The target is a channel signal transduction response regulator from Nitrososphaerota, possibly one domain of the full protein. Everything below, structures and binding effects alike, was computed with a model; nothing was measured in a lab.

Target: MKLLIVDDNKDITTMLSKFLVMKGFDCTVSNDGKDGMNLIKKGLFDRVILDMSMPDFGGMDIINELEKSNKLKDNKIIIFTASSISEDDVSDLLKKDGVVSLLRKPVQLNELLTAISN

Starting binder, 72 residues: MFAKEALAVLNSNISAAEKRRRLDALVEKYGDSIPSGTSNQVIAMLDLFEPGDPNEEELFELAKILDKEELQ

Backbone model:
């Protein structure tokens, strides 16, 4: 299974990717929102773990651009972010075709692995 | 061995604030022997996973990976 992790925090992406590789996943990392969006558009990943709070071009910008270009539905995006999103905004995001889960940091490992496997 | 001691702190039943203080002390104790970025990666575990995750066996396997990188 090929995973893309998009998060501007290099310490988080490095540790998360090492852990998921230890679990048998093939991980690619992007620490920039626009770079991450361009990688998602290539359609090479089975799942995308996407942080929402990135400088200049955040997770919501990526989702909106993928919708606009009709590419969001071709992906399975797992939103993985620190909490600050209202229940209404969570519901709206999960209704989008291509957004399959939303997880908050810190996460229970079983929830993360279940979301990836679905 | 920094990674093994640091992961033992992460696995302990103490507050996040106390874990941070002990990790900072380990960084000072080992100093320049810590591979570049390893201390920050271990500390990132506090932001990634709730207490109790990863489990003890998984932390032990992760420590082996970090120690192998330390020897390179």
């Amino acid at each position: 299974m090929k995973l893309l992790i998009v998060d501007d925090n290099k310490d988080i992406t490095t540790m998360l990717s090492k852990f998921l590789v230890m679990k048998g996943f093939d991980c690619t990392v992007s620490n920039d929102g626009k770079d991450g969006m361009n990688l998602i558009k290539k359609g090479l990943f089975d799942r995308v773990i996407l942080d929402m709070s990135m400088p200049d071009f955040g997770g919501m910008d990526i989702i909106n651009e993928l919708e606009k270009s009709n590419k969001l539905k071709d992906n399975k995006i797992i939103i993985f972010t620190a909490s600050s999103i209202s229940e209404d905004d969570v519901s709206d995001l999960l209704k989008k075709d291509g957004v399959v889960s939303l997880l908050r940091k810190p996460v229970q490992l079983n929830e993360l692995l279940t979301a990836i496997s679905n | 061995m920094f990674a093994k001691e640091a992961l033992a702190v992460l696995n302990s039943n103490i507050s996040a604030a106390e874990k941070r203080r002990r990790l900072d002390a380990l960084v000072e104790k080992y100093g320049d022997s810590i591979p570049s970025g390893t201390s920050n990666q271990v500390i990132a575990m506090l932001d990634l996973f709730e207490p109790g995750d990863p489990n003890e066996e998984e932390l032990f396997e992760l420590a082996k990976i970090l120690d192998k990188e330390e020897l390179q």

The starting binder sat on the target with two helices and the loop between them. On the binder's helix 3, N40 and A44 lay against target D11, Q41 hydrogen-bonded to target K18, and M45 and L48 covered target M15, with L48 also reaching I12, L16 and F80. In the loop, F49 packed on target F19, V107 and L109, while the backbones of L48 and E50 both hydrogen-bonded to the backbone of target V107. D53 bonded to the backbone of target L109. On helix 4, E58 paired with target K23 and E69 with target K18, while L62 and I65 touched target M22.

### E50G with P54L

This variant changed two loop residues, E50G and P54L, and was predicted to impair binding, so the starting design remained the current lead. E50 had packed on target P106, V107 and Q108, and P54 on target F19. The model no longer placed either new residue with confidence. Glycine has no side chain to replace E50's packing, which may have contributed, but the pair can't be separated.

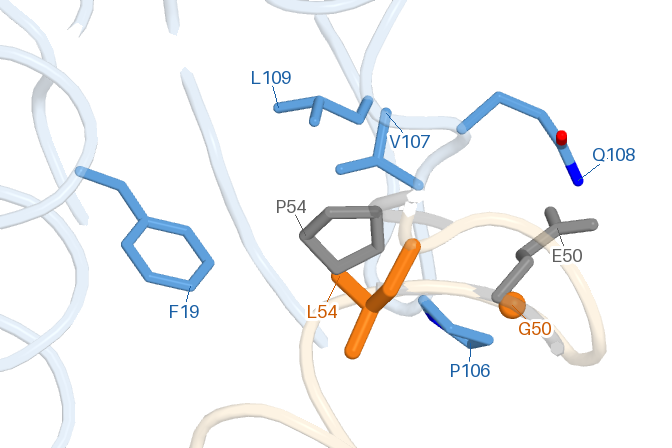
Close-up of E50G and P54L, with the old side chains gray, the new ones orange and target residues F19, P106, V107, Q108 and L109 blue. Dashes in these pictures mark polar contacts in a single prediction; the description keeps to bonds found in a majority of the models.

### N40S with L62F

With N40S on helix 3 and L62F on helix 4, predicted binding improved by a large margin, and this variant became the current lead. S40 hydrogen-bonded to target D11, where N40 had only packed. L62 had touched just target M22; F62 reached M15, K18, F19 and M22. A larger aromatic side chain plausibly suits this mostly greasy patch, though the edits came together and the serine may have helped too.

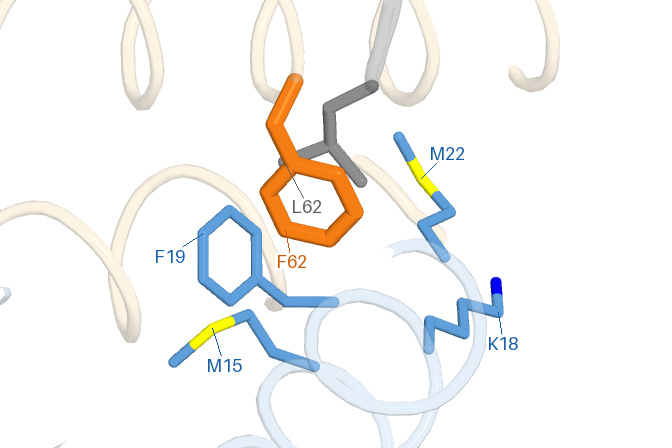
Close-up of L62F beside target residues M15, K18, F19 and M22.

### M45Q with E58V

Next came M45Q and E58V, which together were predicted to impair binding severely; the current lead stayed. M45 had packed on target M15, and E58 had packed on target F19 while holding a salt bridge with target K23. Neither replacement was placed confidently. Valine carries no charge to pair with K23, a likely part of the loss, but polar Q45 near M15 could also share the blame.

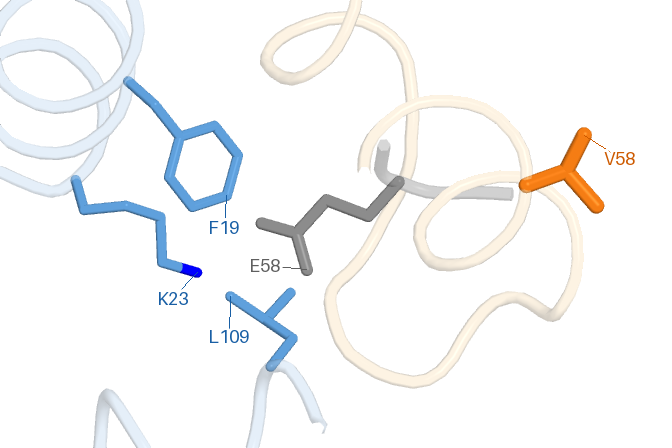
Close-up of E58V, laid onto the earlier design's pose, with target residues F19, K23 and L109.

### D32G with E56M

The edits D32G, in a loop, and E56M, on helix 4, gave a variant with far weaker predicted binding, and it was not carried forward. Neither D32 nor E56 had held a steady contact with the target, and the model lost confidence in where the new residues sat. The contacts don't explain this drop. It does show that residues away from the interface can matter to the prediction.

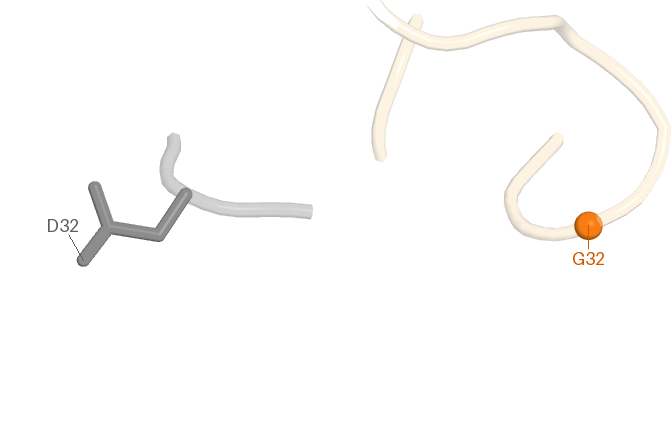
Close-up of D32G, laid onto the earlier design's pose, with no target residue near enough to be drawn.

### D47S with F49K

Combining D47S with F49K was predicted to impair binding strongly, leaving the current lead in place. D47 had only grazed target P106. F49 was far more engaged, packing on target M15, V107, L109 and L112. Neither new residue had a confident position. Putting a charged lysine where a phenyl ring had met greasy residues probably hurt, although D47S wasn't tested alone.

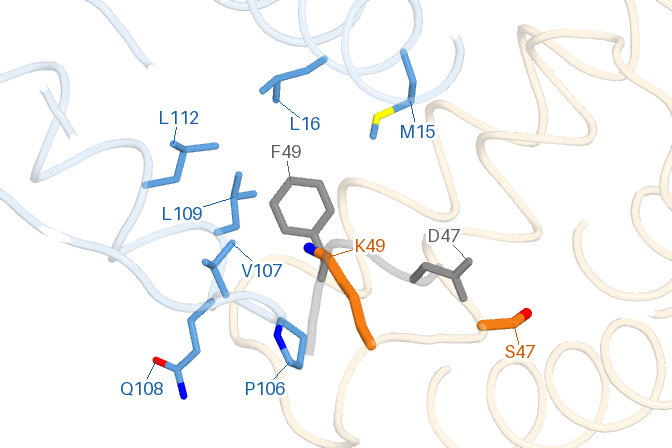
Close-up of F49K and D47S, laid onto the earlier design's pose, with target residues M15, L16, P106, V107, Q108, L109 and L112.

### E50H with N55L

For E50H plus N55L, both in the loop, the model expected much poorer binding, so the current lead was kept. E50's backbone had bonded to the backbone of target V107, while N55 packed on target L109 and hydrogen-bonded to N110. Neither new side chain could be placed reliably. Leucine can't replace N55's side-chain hydrogen bond, one possible cost, but the result doesn't say which edit did the damage.

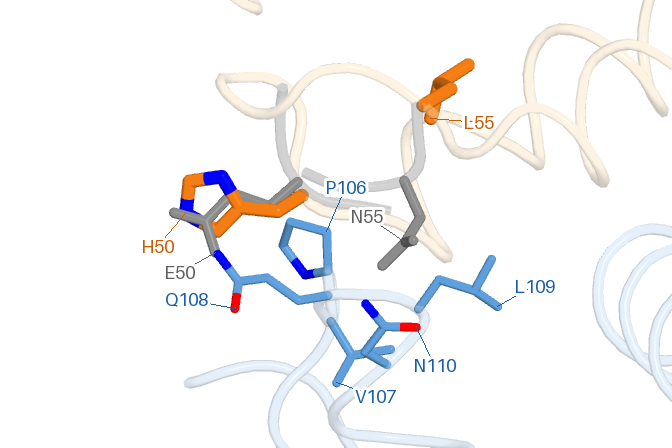
Close-up of E50H and N55L with target residues P106, V107, Q108, L109 and N110.

### E58M with F62R

Two helix 4 edits, E58M and F62R, were predicted to impair binding by a wide margin, and the current lead didn't change. E58 had paired with target K23, and F62 had covered target M15, K18, F19 and M22. Confidence in both positions disappeared. The pair removed a negative charge and added a positive one near two target lysines, which likely worked against binding.

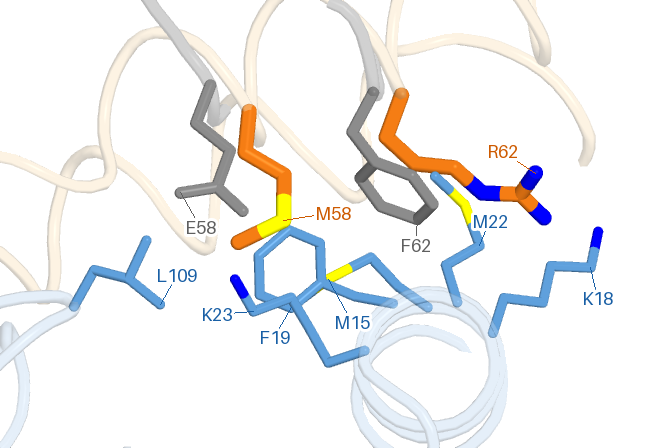
Close-up of F62R and E58M, laid onto the earlier design's pose, with target residues M15, K18, F19, M22, K23 and L109.

### P35T with D47K

P35T, in a loop, and D47K, on helix 3, were predicted to improve binding, and this variant became the current lead. Residue 35 touched nothing on the target before or after, and residue 47 still only brushed target P106. Nearby, D53 gained a hydrogen bond to the backbone of target N110, while L48 lost its packing on L16. Those small shifts don't clearly account for the gain, nor show which edit produced it.

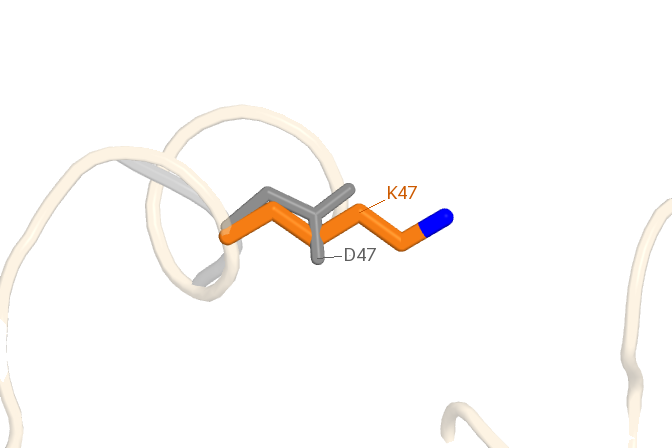
Close-up of D47K, with no target residue near enough to be drawn.

### L48I with F49Y

Replacing neighbours with L48I and F49Y was predicted to impair binding badly, so the current lead held. I48 kept its backbone bond to target V107 and packed on I12, M15, L16 and F80, a good set of contacts. Y49, however, kept only L109, losing M15, V107 and L112. The added hydroxyl may fit poorly in that greasy setting. Q41's bond to target K18 also disappeared, so the tyrosine isn't the only candidate.

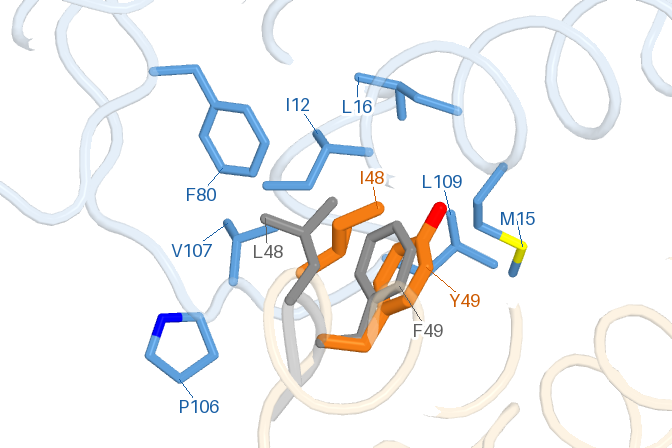
Close-up of L48I and F49Y with target residues I12, M15, L16, F80, P106, V107 and L109.

### S40A with F62L

S40A and F62L together led to a large predicted loss of binding, and the current lead stayed. A40 still packed on target D11 but no longer hydrogen-bonded to it. L62 touched the same four target residues as F62 had: M15, K18, F19 and M22. A contact list alone therefore misses something; the loss of the aromatic ring is a plausible factor. Q41 also gave up its bond to target K18.

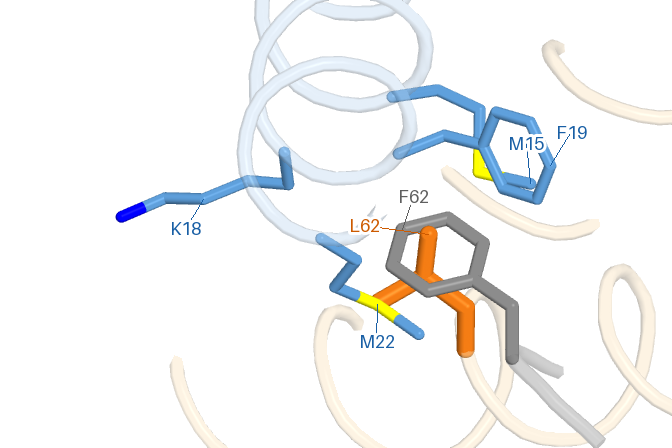
Close-up of F62L with target residues M15, K18, F19 and M22.

### S40A with E50K

Here S40A returned, now beside E50K, and predicted binding was about the same; the current lead was retained. A40 barely met target D11, and its hydrogen bond was gone. K50 kept the backbone bond to target V107 and packed on P106, V107 and Q108. Keeping that backbone bond may help explain why the charge reversal was tolerated. The even result also hints that S40A alone costs little, unless E50K offset it.

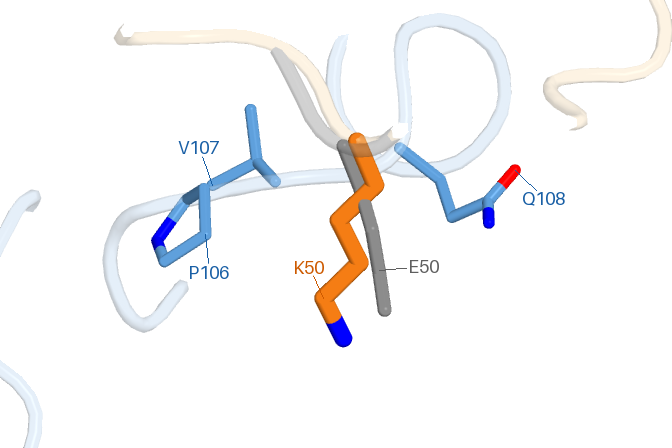
Close-up of E50K with target residues P106, V107 and Q108.

### E58L with L66Y

On helix 4, E58L and L66Y were predicted to impair binding strongly, and neither was kept. L58 still packed on target F19 but lost the salt bridge with target K23. Y66 packed more fully on target K18, which L66 had only grazed. Losing the charge pair at 58 is a reasonable suspect. F49 also lost its contacts with target M15 and L112, so the disturbance spread.

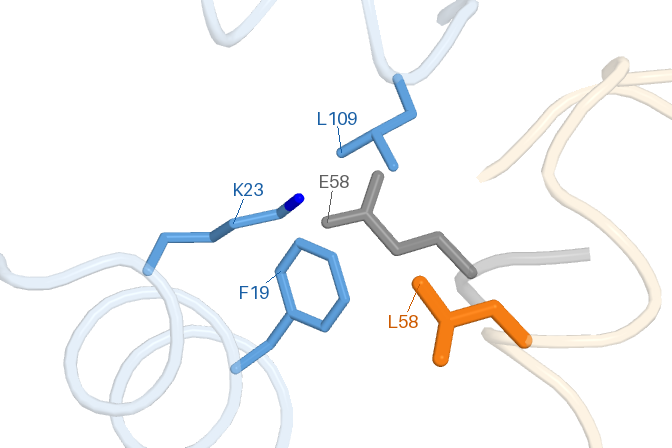
Close-up of E58L with target residues F19, K23 and L109.

### A44K with E50P

A44K and E50P gave worse predicted binding, and the current lead survived. K44 packed on target D11 and added a salt bridge with it, an apparent gain. P50 still packed on target P106 and V107 but lost the backbone hydrogen bond to V107. Proline has no backbone N–H to offer, so that loss may have outweighed the new charge pair.

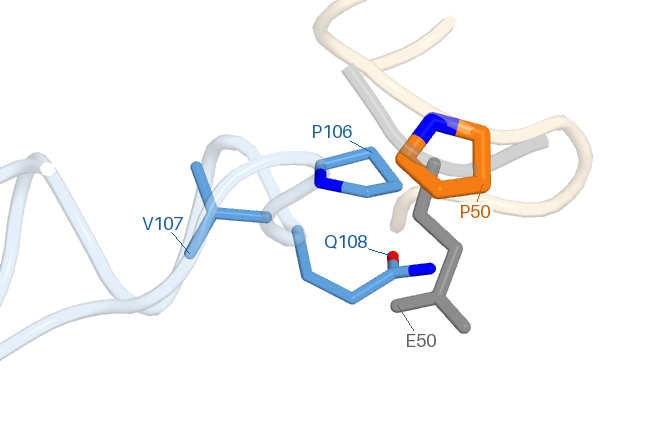
Close-up of E50P with target residues P106, V107 and Q108.

### D53W with L59V

The pair D53W and L59V was predicted to impair binding heavily, and the current lead was unchanged. D53 had hydrogen-bonded to the backbones of target L109 and N110; W53 only packed on L109. L59 had packed on F19 and L109, whereas V59 held no steady contact. The whole pose shifted too. Tryptophan can't replace the carboxylate's bonds, and the smaller valine may reach less, but their shares are unknown.

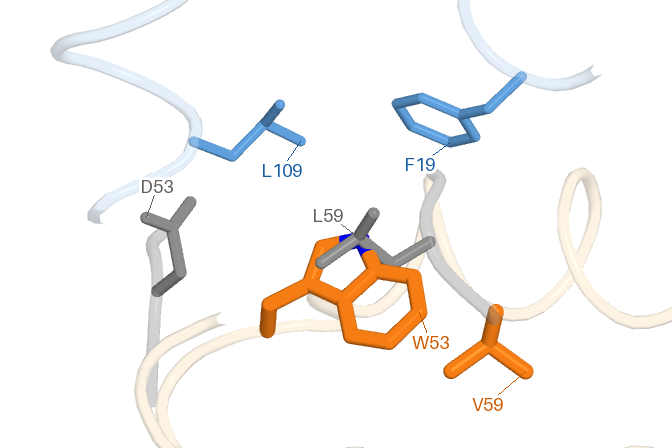
Close-up of D53W and L59V, with the old binder laid onto the new pose, beside target residues F19 and L109.

### L66Y with E69Y

Two tyrosines on helix 4, L66Y and E69Y, were predicted to impair binding by a large amount; the current lead remained. Y66 gained packing on target M15 and K18. Y69, by contrast, made no steady contact, ending E69's salt bridge with target K18. Loss of that charge pair is a likely contributor, though F49 and D53 lost packing as well.

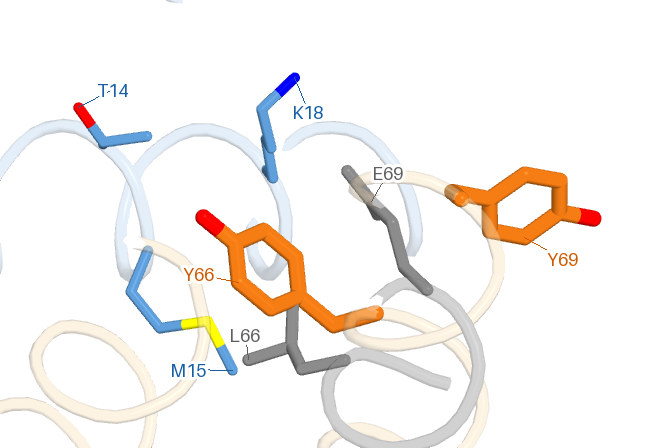
Close-up of L66Y and E69Y with target residues T14, M15 and K18.

### S40A with F49Q

When S40A was joined by F49Q, predicted binding fell far below the current lead, which was kept. S40 had bonded to target D11, and F49 had packed on target M15, V107, L109 and L112. The model placed neither replacement confidently. Since S40A had come out even beside E50K, suspicion falls on F49Q, which puts a polar side chain among mostly greasy neighbours.

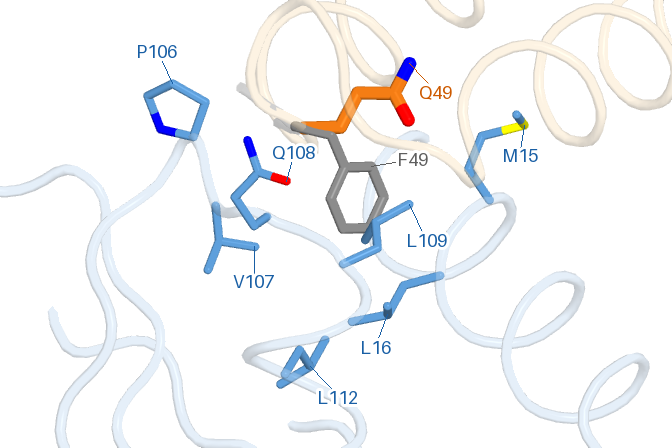
Close-up of F49Q with target residues M15, L16, P106, V107, Q108, L109 and L112.

### F49Y with L66W

F49Y and L66W, one in the loop and one on helix 4, were together predicted to impair binding greatly, so the current lead stood. Y49 again kept only target L109. W66 made no steady contact, despite its size. The tyrosine's extra polarity may again be unwelcome, but hydrogen bonds from Q41 to target K18 and from D53 to the backbone of N110 also vanished.

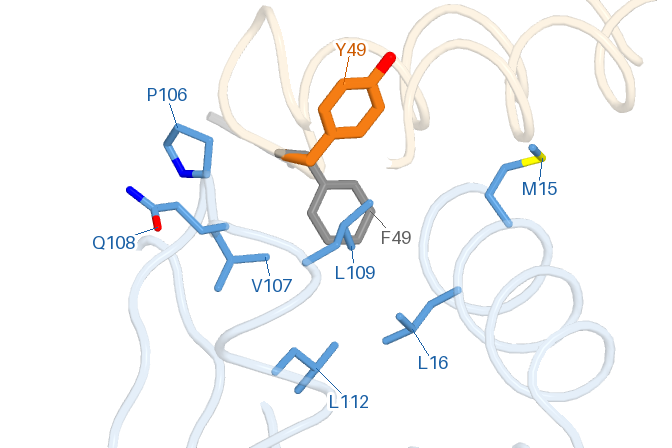
Close-up of F49Y with target residues M15, L16, P106, V107, Q108, L109 and L112.

### L48V with N55L

L48V on helix 3 and N55L in the loop were predicted to improve binding, making this variant the current lead. V48 kept its backbone bond to target V107 and packed on I12, M15 and F80, giving up K105. L55 packed on L109 and N110, where N55 had met only L109. More greasy contact in the loop may have helped, despite D53 losing its bond to the backbone of N110 and E50 coming near the like-charged E111.

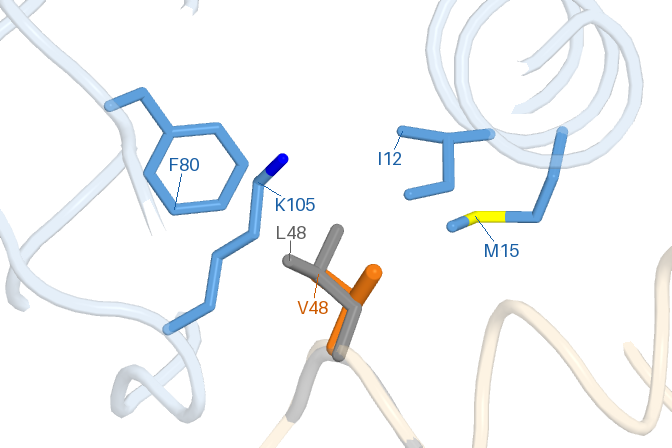
Close-up of L48V with target residues I12, M15, F80 and K105.

### F49Y with D53S

F49Y, now paired with D53S, was predicted to impair binding severely, and the current lead was not replaced. F49 had packed on target M15, L16, V107, L109 and L112, while D53 packed on Q108 and L109 and bonded to the backbone of L109. Neither new residue was placed confidently. Serine is shorter and uncharged, so it may not have replaced D53's role, but the tyrosine could equally be responsible.

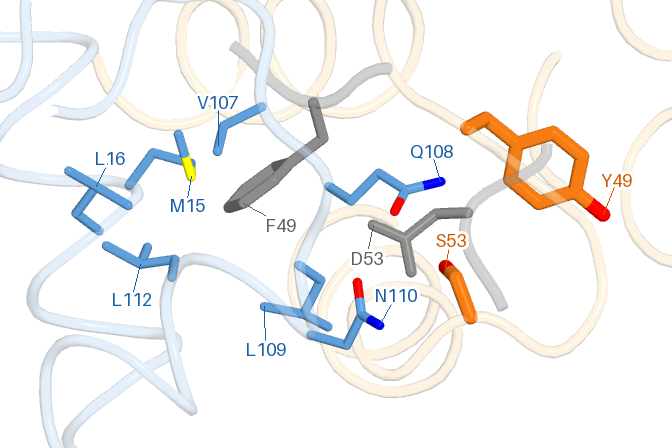
Close-up of F49Y and D53S, laid onto the earlier design's pose, with target residues M15, L16, V107, Q108, L109, N110 and L112.

### The final design

The overall best was the L48V with N55L variant, which also carried P35T, N40S, D47K and L62F. Its predicted binding was far better than the starting design's, and its interface was modelled with confidence.

Final binder: MFAKEALAVLNSNISAAEKRRRLDALVEKYGDSITSGTSSQVIAMLKVFEPGDPLEEELFEFAKILDKEELQ

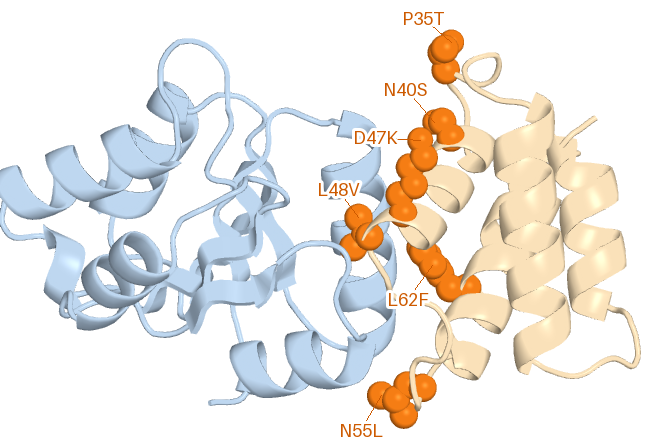
The whole final complex, with the target pale blue, the binder pale orange and the side chains that differ from the start shown as orange spheres.

### What this target wants from a binder

The predictions favor phenylalanine at binder positions 49 and 62. F49 fills the greasy area around target M15, L16, V107, L109 and L112; lysine, glutamine and tyrosine there all came with large losses. F62 covers target M15, K18, F19 and M22, and both arginine and leucine accompanied large losses. Every one of these edits had a partner, so the pattern is stronger than any single result.

Around those rings, they favor acids facing the target's lysines: E58 toward K23 and E69 toward K18. Valine, methionine and leucine at 58, and tyrosine at 69, all appeared in much weaker variants. D53 also looks worth keeping for its bond to the backbone of L109, as tryptophan and serine both came with heavy losses.

At position 50, the backbone bond to target V107 seems to matter more than the side chain's charge: lysine kept it and broke even, while proline lost it and did worse. Glycine and histidine are also poor bets. At 48, valine is a reasonable greasy choice; isoleucine was tried only beside F49Y, so it remains unsettled. Leucine at 55 did badly with E50H but well with L48V, so its value may depend on its surroundings.

Serine at 40 can bond to target D11, but alanine may do nearly as well. Be wary of aromatics at 66, which never came with a gain, and of assuming that residues far from the target are free to change. Finally, added contacts aren't enough: a new salt bridge at 44 and an unchanged contact list at 62 both came with worse predictions.